# Side-chain edits in a minibinder against a putative zinc ribbon protein

The target was a putative zinc ribbon domain-containing protein.

Target sequence: MKMCIACGMPMTAIADYPLHDMSKNYCKHCAHNDGTMKSFDEKWHEVTLKYANNHNIDYSVAKETAYTILKKLPAWKRRW

Starting binder sequence: PSVAELVERLGELVQKLERDEFSEADFKEMKSILAQLMPPDGPPRLPEELARELSKLSSEDRMDIGHMYILMFPNQ

Predicted complex (target, then binder):
């Protein structure tokens, strides 16, 4: 079982992988239709909206929360 | 507790989180469950069974679990 490097979701079935390609280390929700990984800005916007809409959190707080979480994930943490 | 029991409870806690009903006690309980299932310094507990049980949760709930895990165990 792999954890998505871009959003942290446990990938528990082949359907969680982009284009059902289990060699990927990121999930289908973090991929474009062609299987390439989304950018940080794309993912930050999506996760911001997730928290603002689905968790009923104020937008500015949701944006800061999304940034903090994403920057801790392997895909987005800075090497330096 | 079994993997199935832990994952069922984890799903209940995620629902509380989504309803903005998530207390400090809930945070501690979720952290304890995650440490038992997916310890930060060791292999997942019964990984095939864990994957099967986690598949019962929605992908959105599993994303919430992933986010909470990163917040709870930041030194990975």
């Amino acid at each position: 079982m792999k954890m998505c490097i871009a959003c942290g979701m446990p990938m528990t079935a082949i359907a969680d992988y982009p284009l059902h390609d289990m060699s990927k280390n990121y999930c289908k929700h973090c991929a474009h239709n062609d299987g390439t990984m989304k950018s940080f800005d794309e993912k930050w916007h999506e996760v911001t909206l997730k928290y603002a809409n689905n968790h009923n959190i104020d937008y500015s707080v949701a944006k800061e929360t999304a940034y903090t979480i994403l920057k801790k994930l392997p895909a987005w943490k800075r090497r330096w | 507790p079994s993997v199935a029991e832990l994952v069922e409870r984890l799903g209940e806690l995620v629902q509380k989180l989504e309803r903005d009903e998530f207390s400090e006690a809930d945070f501690k309980e979720m952290k304890s469950i995650l440490a038992q299932l997916m310890p930060p310094d060791g292999p997942p507990r019964l990984p095939e069974e864990l994957a099967r049980e986690l598949s019962k949760l929605s992908s959105e709930d599993r994303m919430d679990i992933g986010h909470m895990y990163i917040l709870m165990f930041p030194n990975q």

However plausible they seem, the structures and binding effects described here were computed, not measured.

## Step 1: R62V

When R62V was introduced into the binder, the predicted complex was far weaker. In helix 4, R62 had packed against target M9 and P10, hydrogen-bonded to T12 and the P10 backbone, and formed a salt bridge with D16. The variant could not be placed reliably on the target. A short, uncharged valine presumably could not sustain that polar network. The template, meaning the best design so far, remained the starting sequence.

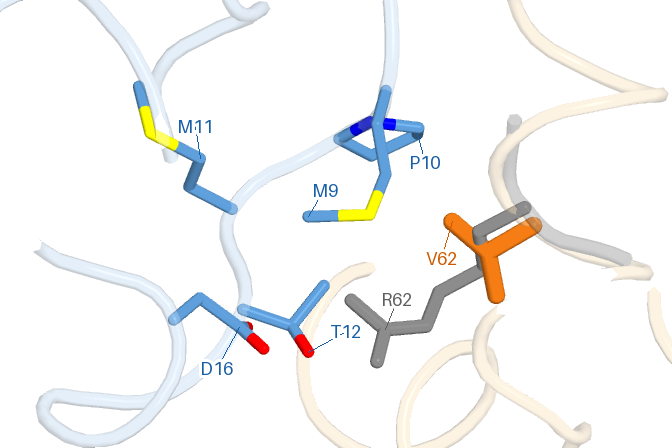
R62V laid onto the earlier design's pose, with the old side chain in gray, the new one in orange, and target M9, P10, T12 and D16 in blue. Only one of the repeated predictions is pictured each time, with dashes for its possible hydrogen bonds; a bond that most other predictions lack is treated as absent in the text.

## Step 2: H67D

In summary, H67D was a large predicted setback. Binder H67, also in helix 4, had hydrogen-bonded to the target's C7 backbone and Y51 while resting against Y51 and I69. No trustworthy binding arrangement emerged with aspartate. Its short, charged side chain was probably a poor substitute for a ring that combined hydrogen bonding with packing. The edit was dropped.

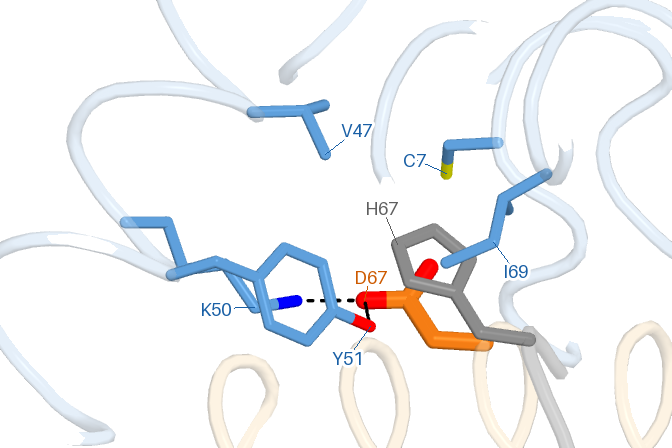
H67D with target C7, V47, K50, Y51 and I69.

## Step 3: M63A

For M63A, the computed verdict on binding was strongly unfavorable. From helix 4, binder M63 had lain against target C7 and K50, whereas the alanine variant's position on the target was uncertain. Trimming a long, flexible side chain to a methyl group likely left a gap in the interface. The template kept M63.

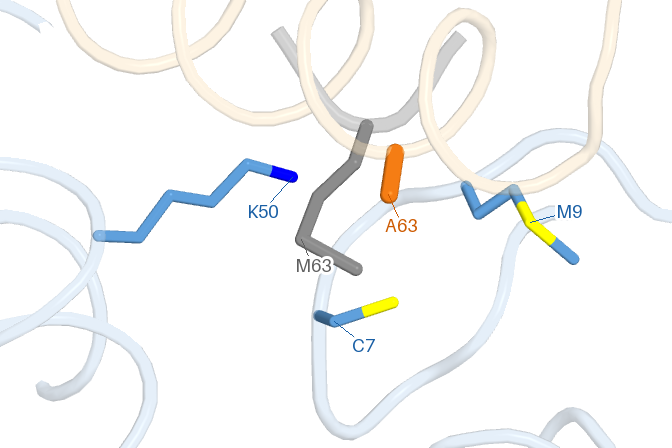
M63A beside target C7, M9 and K50.

## Step 4: H67S

H67S greatly weakened predicted binding, and the complex could not be modelled with confidence. Serine can form hydrogen bonds, but it was probably too small to span the target's C7 backbone, Y51 and I69 as histidine had. Because serine is neutral, the result suggested that aspartate's charge was not the only way to upset this site. The template was unchanged.

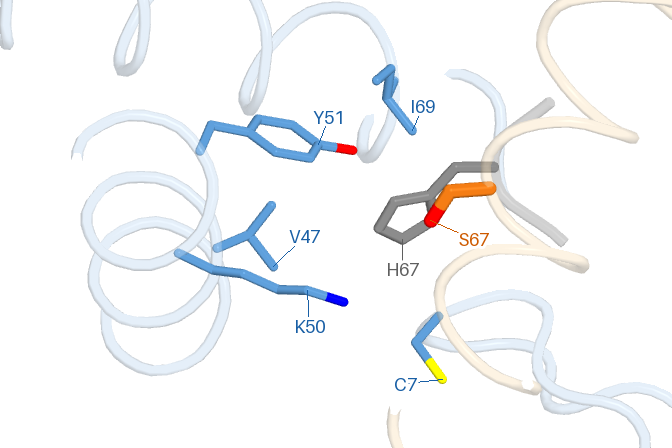
H67S near target C7, Y51 and I69.

## Step 5: H67E

For the H67E variant, modelled binding deteriorated, though less than with aspartate or serine. Binder E67 kept the hydrogen bond and packing with target Y51 and added a salt bridge to K50, but gave up the contacts with C7 and I69. Elsewhere, binder M63 gained packing against target M9, while binder A51, L54 and S55 lost touch with target T12. Glutamate's greater reach may have let it do part of histidine's job, but the template retained H67.

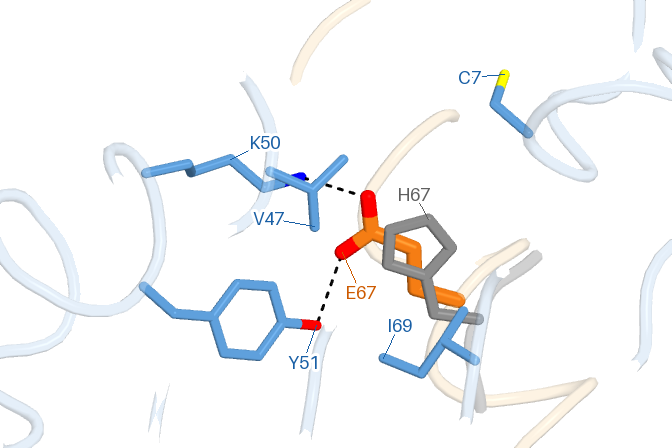
H67E with target C7, K50, Y51 and I69.

## Step 6: D64M

When D64M was introduced, the complex was predicted to be much weaker. Binder D64, in helix 4, had formed a salt bridge with target K50 and a hydrogen bond with H55. The methionine variant yielded no dependable structure of the complex. A likely cause was the loss of a carboxylate that complemented these polar neighbors. The edit was not kept.

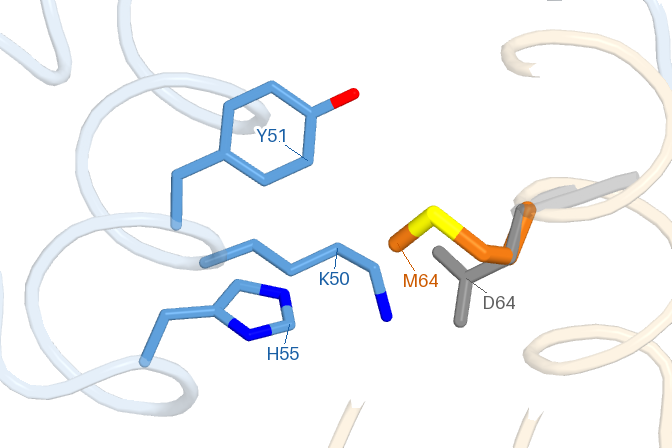
D64M beside target K50, Y51 and H55.

## Step 7: D64I

D64I amounted to a severe setback in predicted binding, and again the binder's placement was unresolved. Isoleucine can neither pair with the charge of target K50 nor offer H55 a side-chain hydrogen bond. Since flexible and branched hydrophobic residues fared alike, the missing polar chemistry seemed more important than shape. D64 stayed in the template.

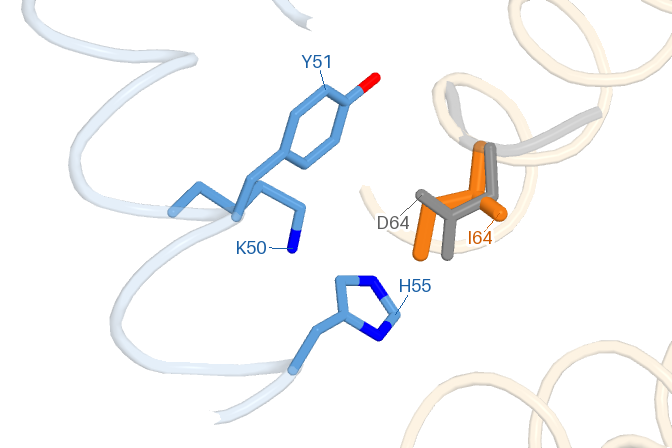
D64I with target K50, Y51 and H55.

## Step 8: E18K

For E18K, the predicted binding verdict was strongly favorable. In helix 1, binder E18 had only grazed target N54 and H55, whereas K18 packed against H55. Binder L17 also came to rest on target H55, and binder M38, in a loop, gained contact with target M1.

Lysine's long aliphatic stem may have helped helix 1 settle against the target. Removing a negative charge near the binder's acidic E60 and D64 might also have contributed, although no new salt bridge appeared. The E18K variant became the template.

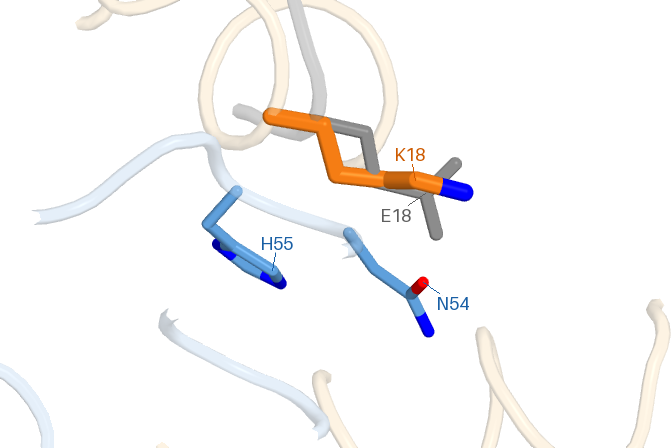
E18K beside target N54 and H55.

## Step 9: L17H

L17H had essentially no effect on predicted binding. Binder L17, in helix 1, had packed against target H55, which the new histidine merely brushed. That target residue also lost its packing with binder K18 and its hydrogen bond to binder D64. The contacts did not explain why these losses cost so little. With no clear gain, the template kept L17.

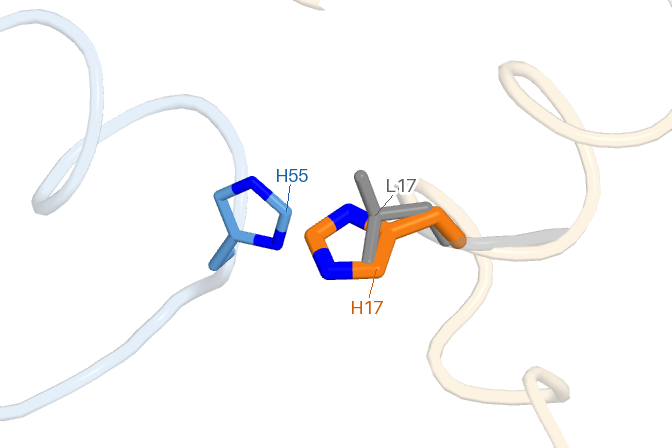
L17H next to target H55.

## Step 10: I70E

For the I70E variant, binding was expected to deteriorate sharply. In the template, I70 of helix 4 leaned on target K72. Glutamate lay against target L73 instead, and binder M38 lost its contact with target M1. No salt bridge formed with the nearby lysine, which suggested that this patch served as a nonpolar surface, poorly suited to a carboxylate. The edit was discarded.

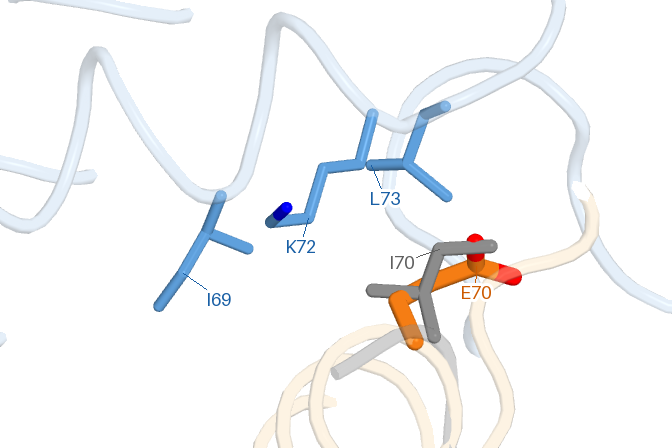
I70E with target I69, K72 and L73.

## Step 11: L71Y

With L71Y in place, the modelled complex was weaker. Binder L71, in helix 4, had packed against target I69 and K72, but tyrosine made no lasting contact with the target. Its larger, rigid ring probably could not take up leucine's position. The template kept L71.

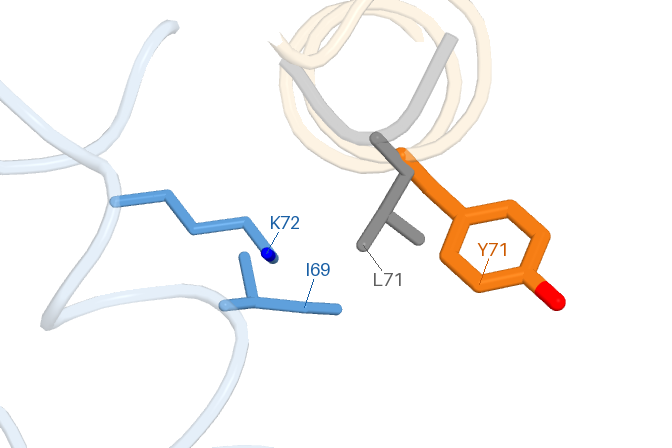
L71Y beside target I69 and K72.

## Step 12: H67I

In brief, H67I was a major predicted setback, and no reliable bound arrangement was found. Isoleucine offered nonpolar surface but could not reproduce histidine's hydrogen bonds to target Y51 and the C7 backbone. Its branching close to the main chain may also have fitted this helical site badly. The edit was not carried forward.

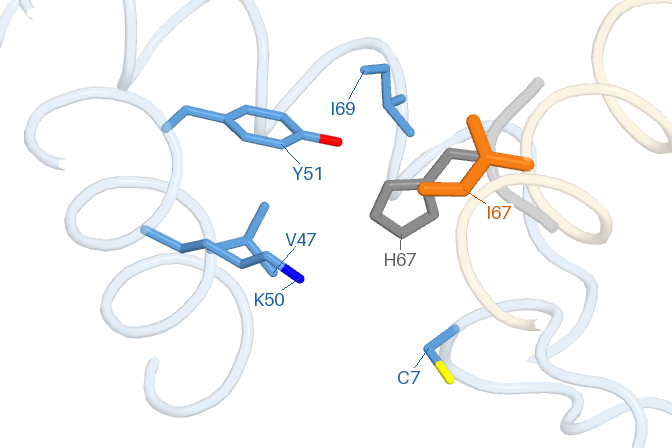
H67I among target C7, V47, Y51 and I69.

## Step 13: E60D

On E60D, the computed binding verdict was favorable. Near the start of helix 4, binder E60 had formed a salt bridge and a backbone hydrogen bond with target K50, as well as a hydrogen bond to N54. D60 preserved these and shed only the packing against N54.

The contacts alone therefore did not explain the gain. One possibility was that the shorter side chain gave up less freedom of motion in making the same polar interactions. E60D joined E18K in the template.

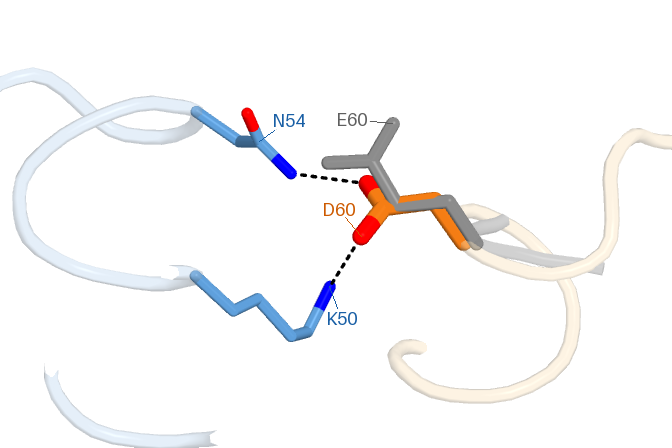
E60D with target K50 and N54.

## Step 14: R62H

R62H severely weakened modelled binding. Histidine packed against target M9 and P10, but arginine's hydrogen bonds to T12 and the P10 backbone were gone, along with its salt bridge to D16. Together with R62V, this suggested that packing was not enough here and that arginine's reach and charged tip mattered. The template retained R62.

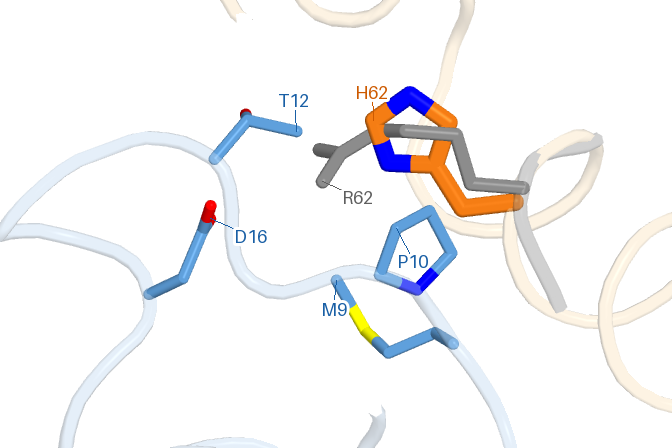
R62H near target M9, P10, T12 and D16.

## Step 15: L54N

For the L54N variant, predicted binding fell steeply. From helix 3, binder L54 had covered target M1, P10 and T12, whereas asparagine kept only the T12 contact. A polar amide was probably a poor partner for the hydrophobic methionine and proline surfaces. L54 remained in the template.

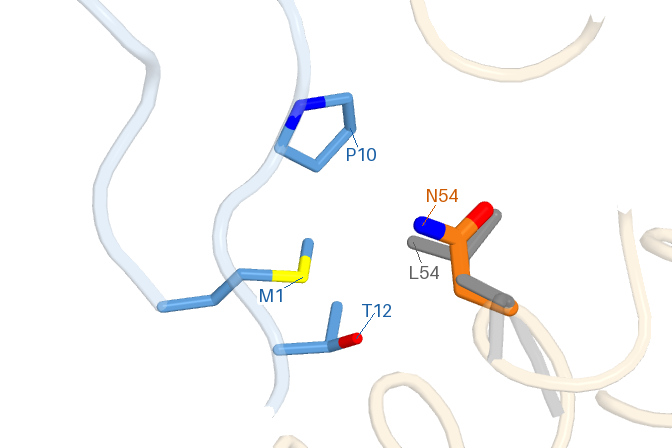
L54N beside target M1, P10 and T12.

## Step 16: H67L

When H67L was introduced, the predicted complex was weaker. Leucine packed against target C7 and I69 but lacked histidine's hydrogen bonds and its packing with Y51. Binder M38, M63 and D64 gained packing against target M3, H29 and K50, respectively. Meanwhile, binder D60 lost its hydrogen bond to target N54, and binder L71 parted from target K72.

Like glutamate, leucine seemed to replace only part of histidine's role, which may be why these edits cost less than the others at this position. The template was unchanged.

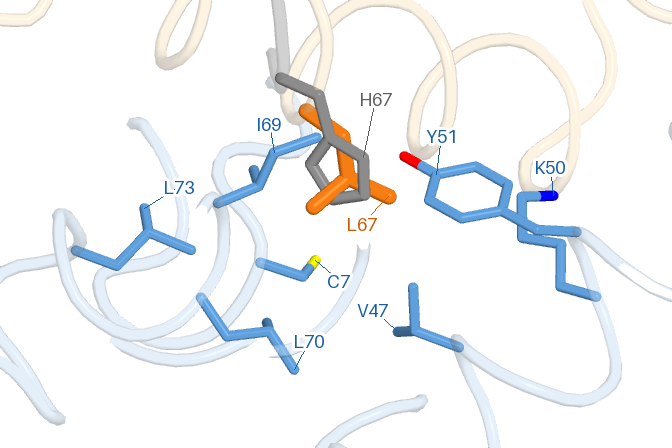
H67L among target C7, V47, K50, Y51, I69, L70 and L73.

## The final design and the target's preferences

The best design carried E18K and E60D and was predicted to bind far better than the starting sequence.

Final binder sequence: PSVAELVERLGELVQKLKRDEFSEADFKEMKSILAQLMPPDGPPRLPEELARELSKLSSDDRMDIGHMYILMFPNQ

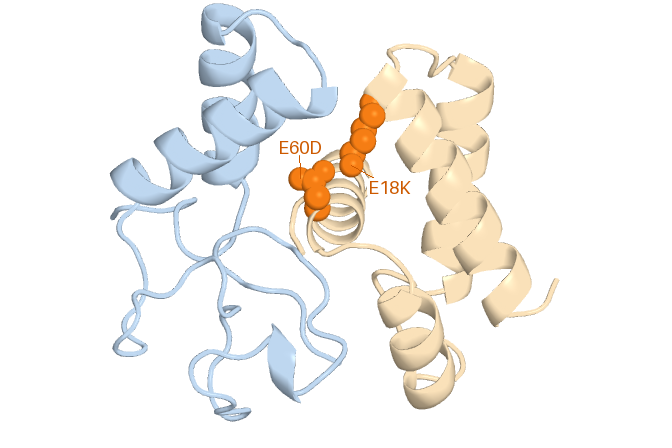
The whole final complex, with the target in pale blue, the binder in pale orange, and the side chains changed by E18K and E60D as orange spheres.

The predictions favored an interface built on binder helix 4, with closely matched polar side chains. Arginine at 62 reached target T12, D16 and the P10 backbone, while histidine at 67 combined hydrogen bonding and packing around target C7, Y51 and I69. Aspartates at 60 and 64 paired with target K50 and hydrogen-bonded to N54 and H55, respectively.

Around these, the models preferred well-fitted hydrophobic residues: binder L54 against target M1 and P10, binder M63 against target C7 and K50, and binder I70 and L71 against the target patch of I69, K72 and L73. On helix 1, facing target H55, lysine was strongly preferred to glutamate at 18, while position 17 accepted leucine or histidine.

The predictions argued against shortening binder R62 or M63, replacing H67, making position 64 hydrophobic, putting polar groups at 54 or 70, or placing a bulky ring at 71.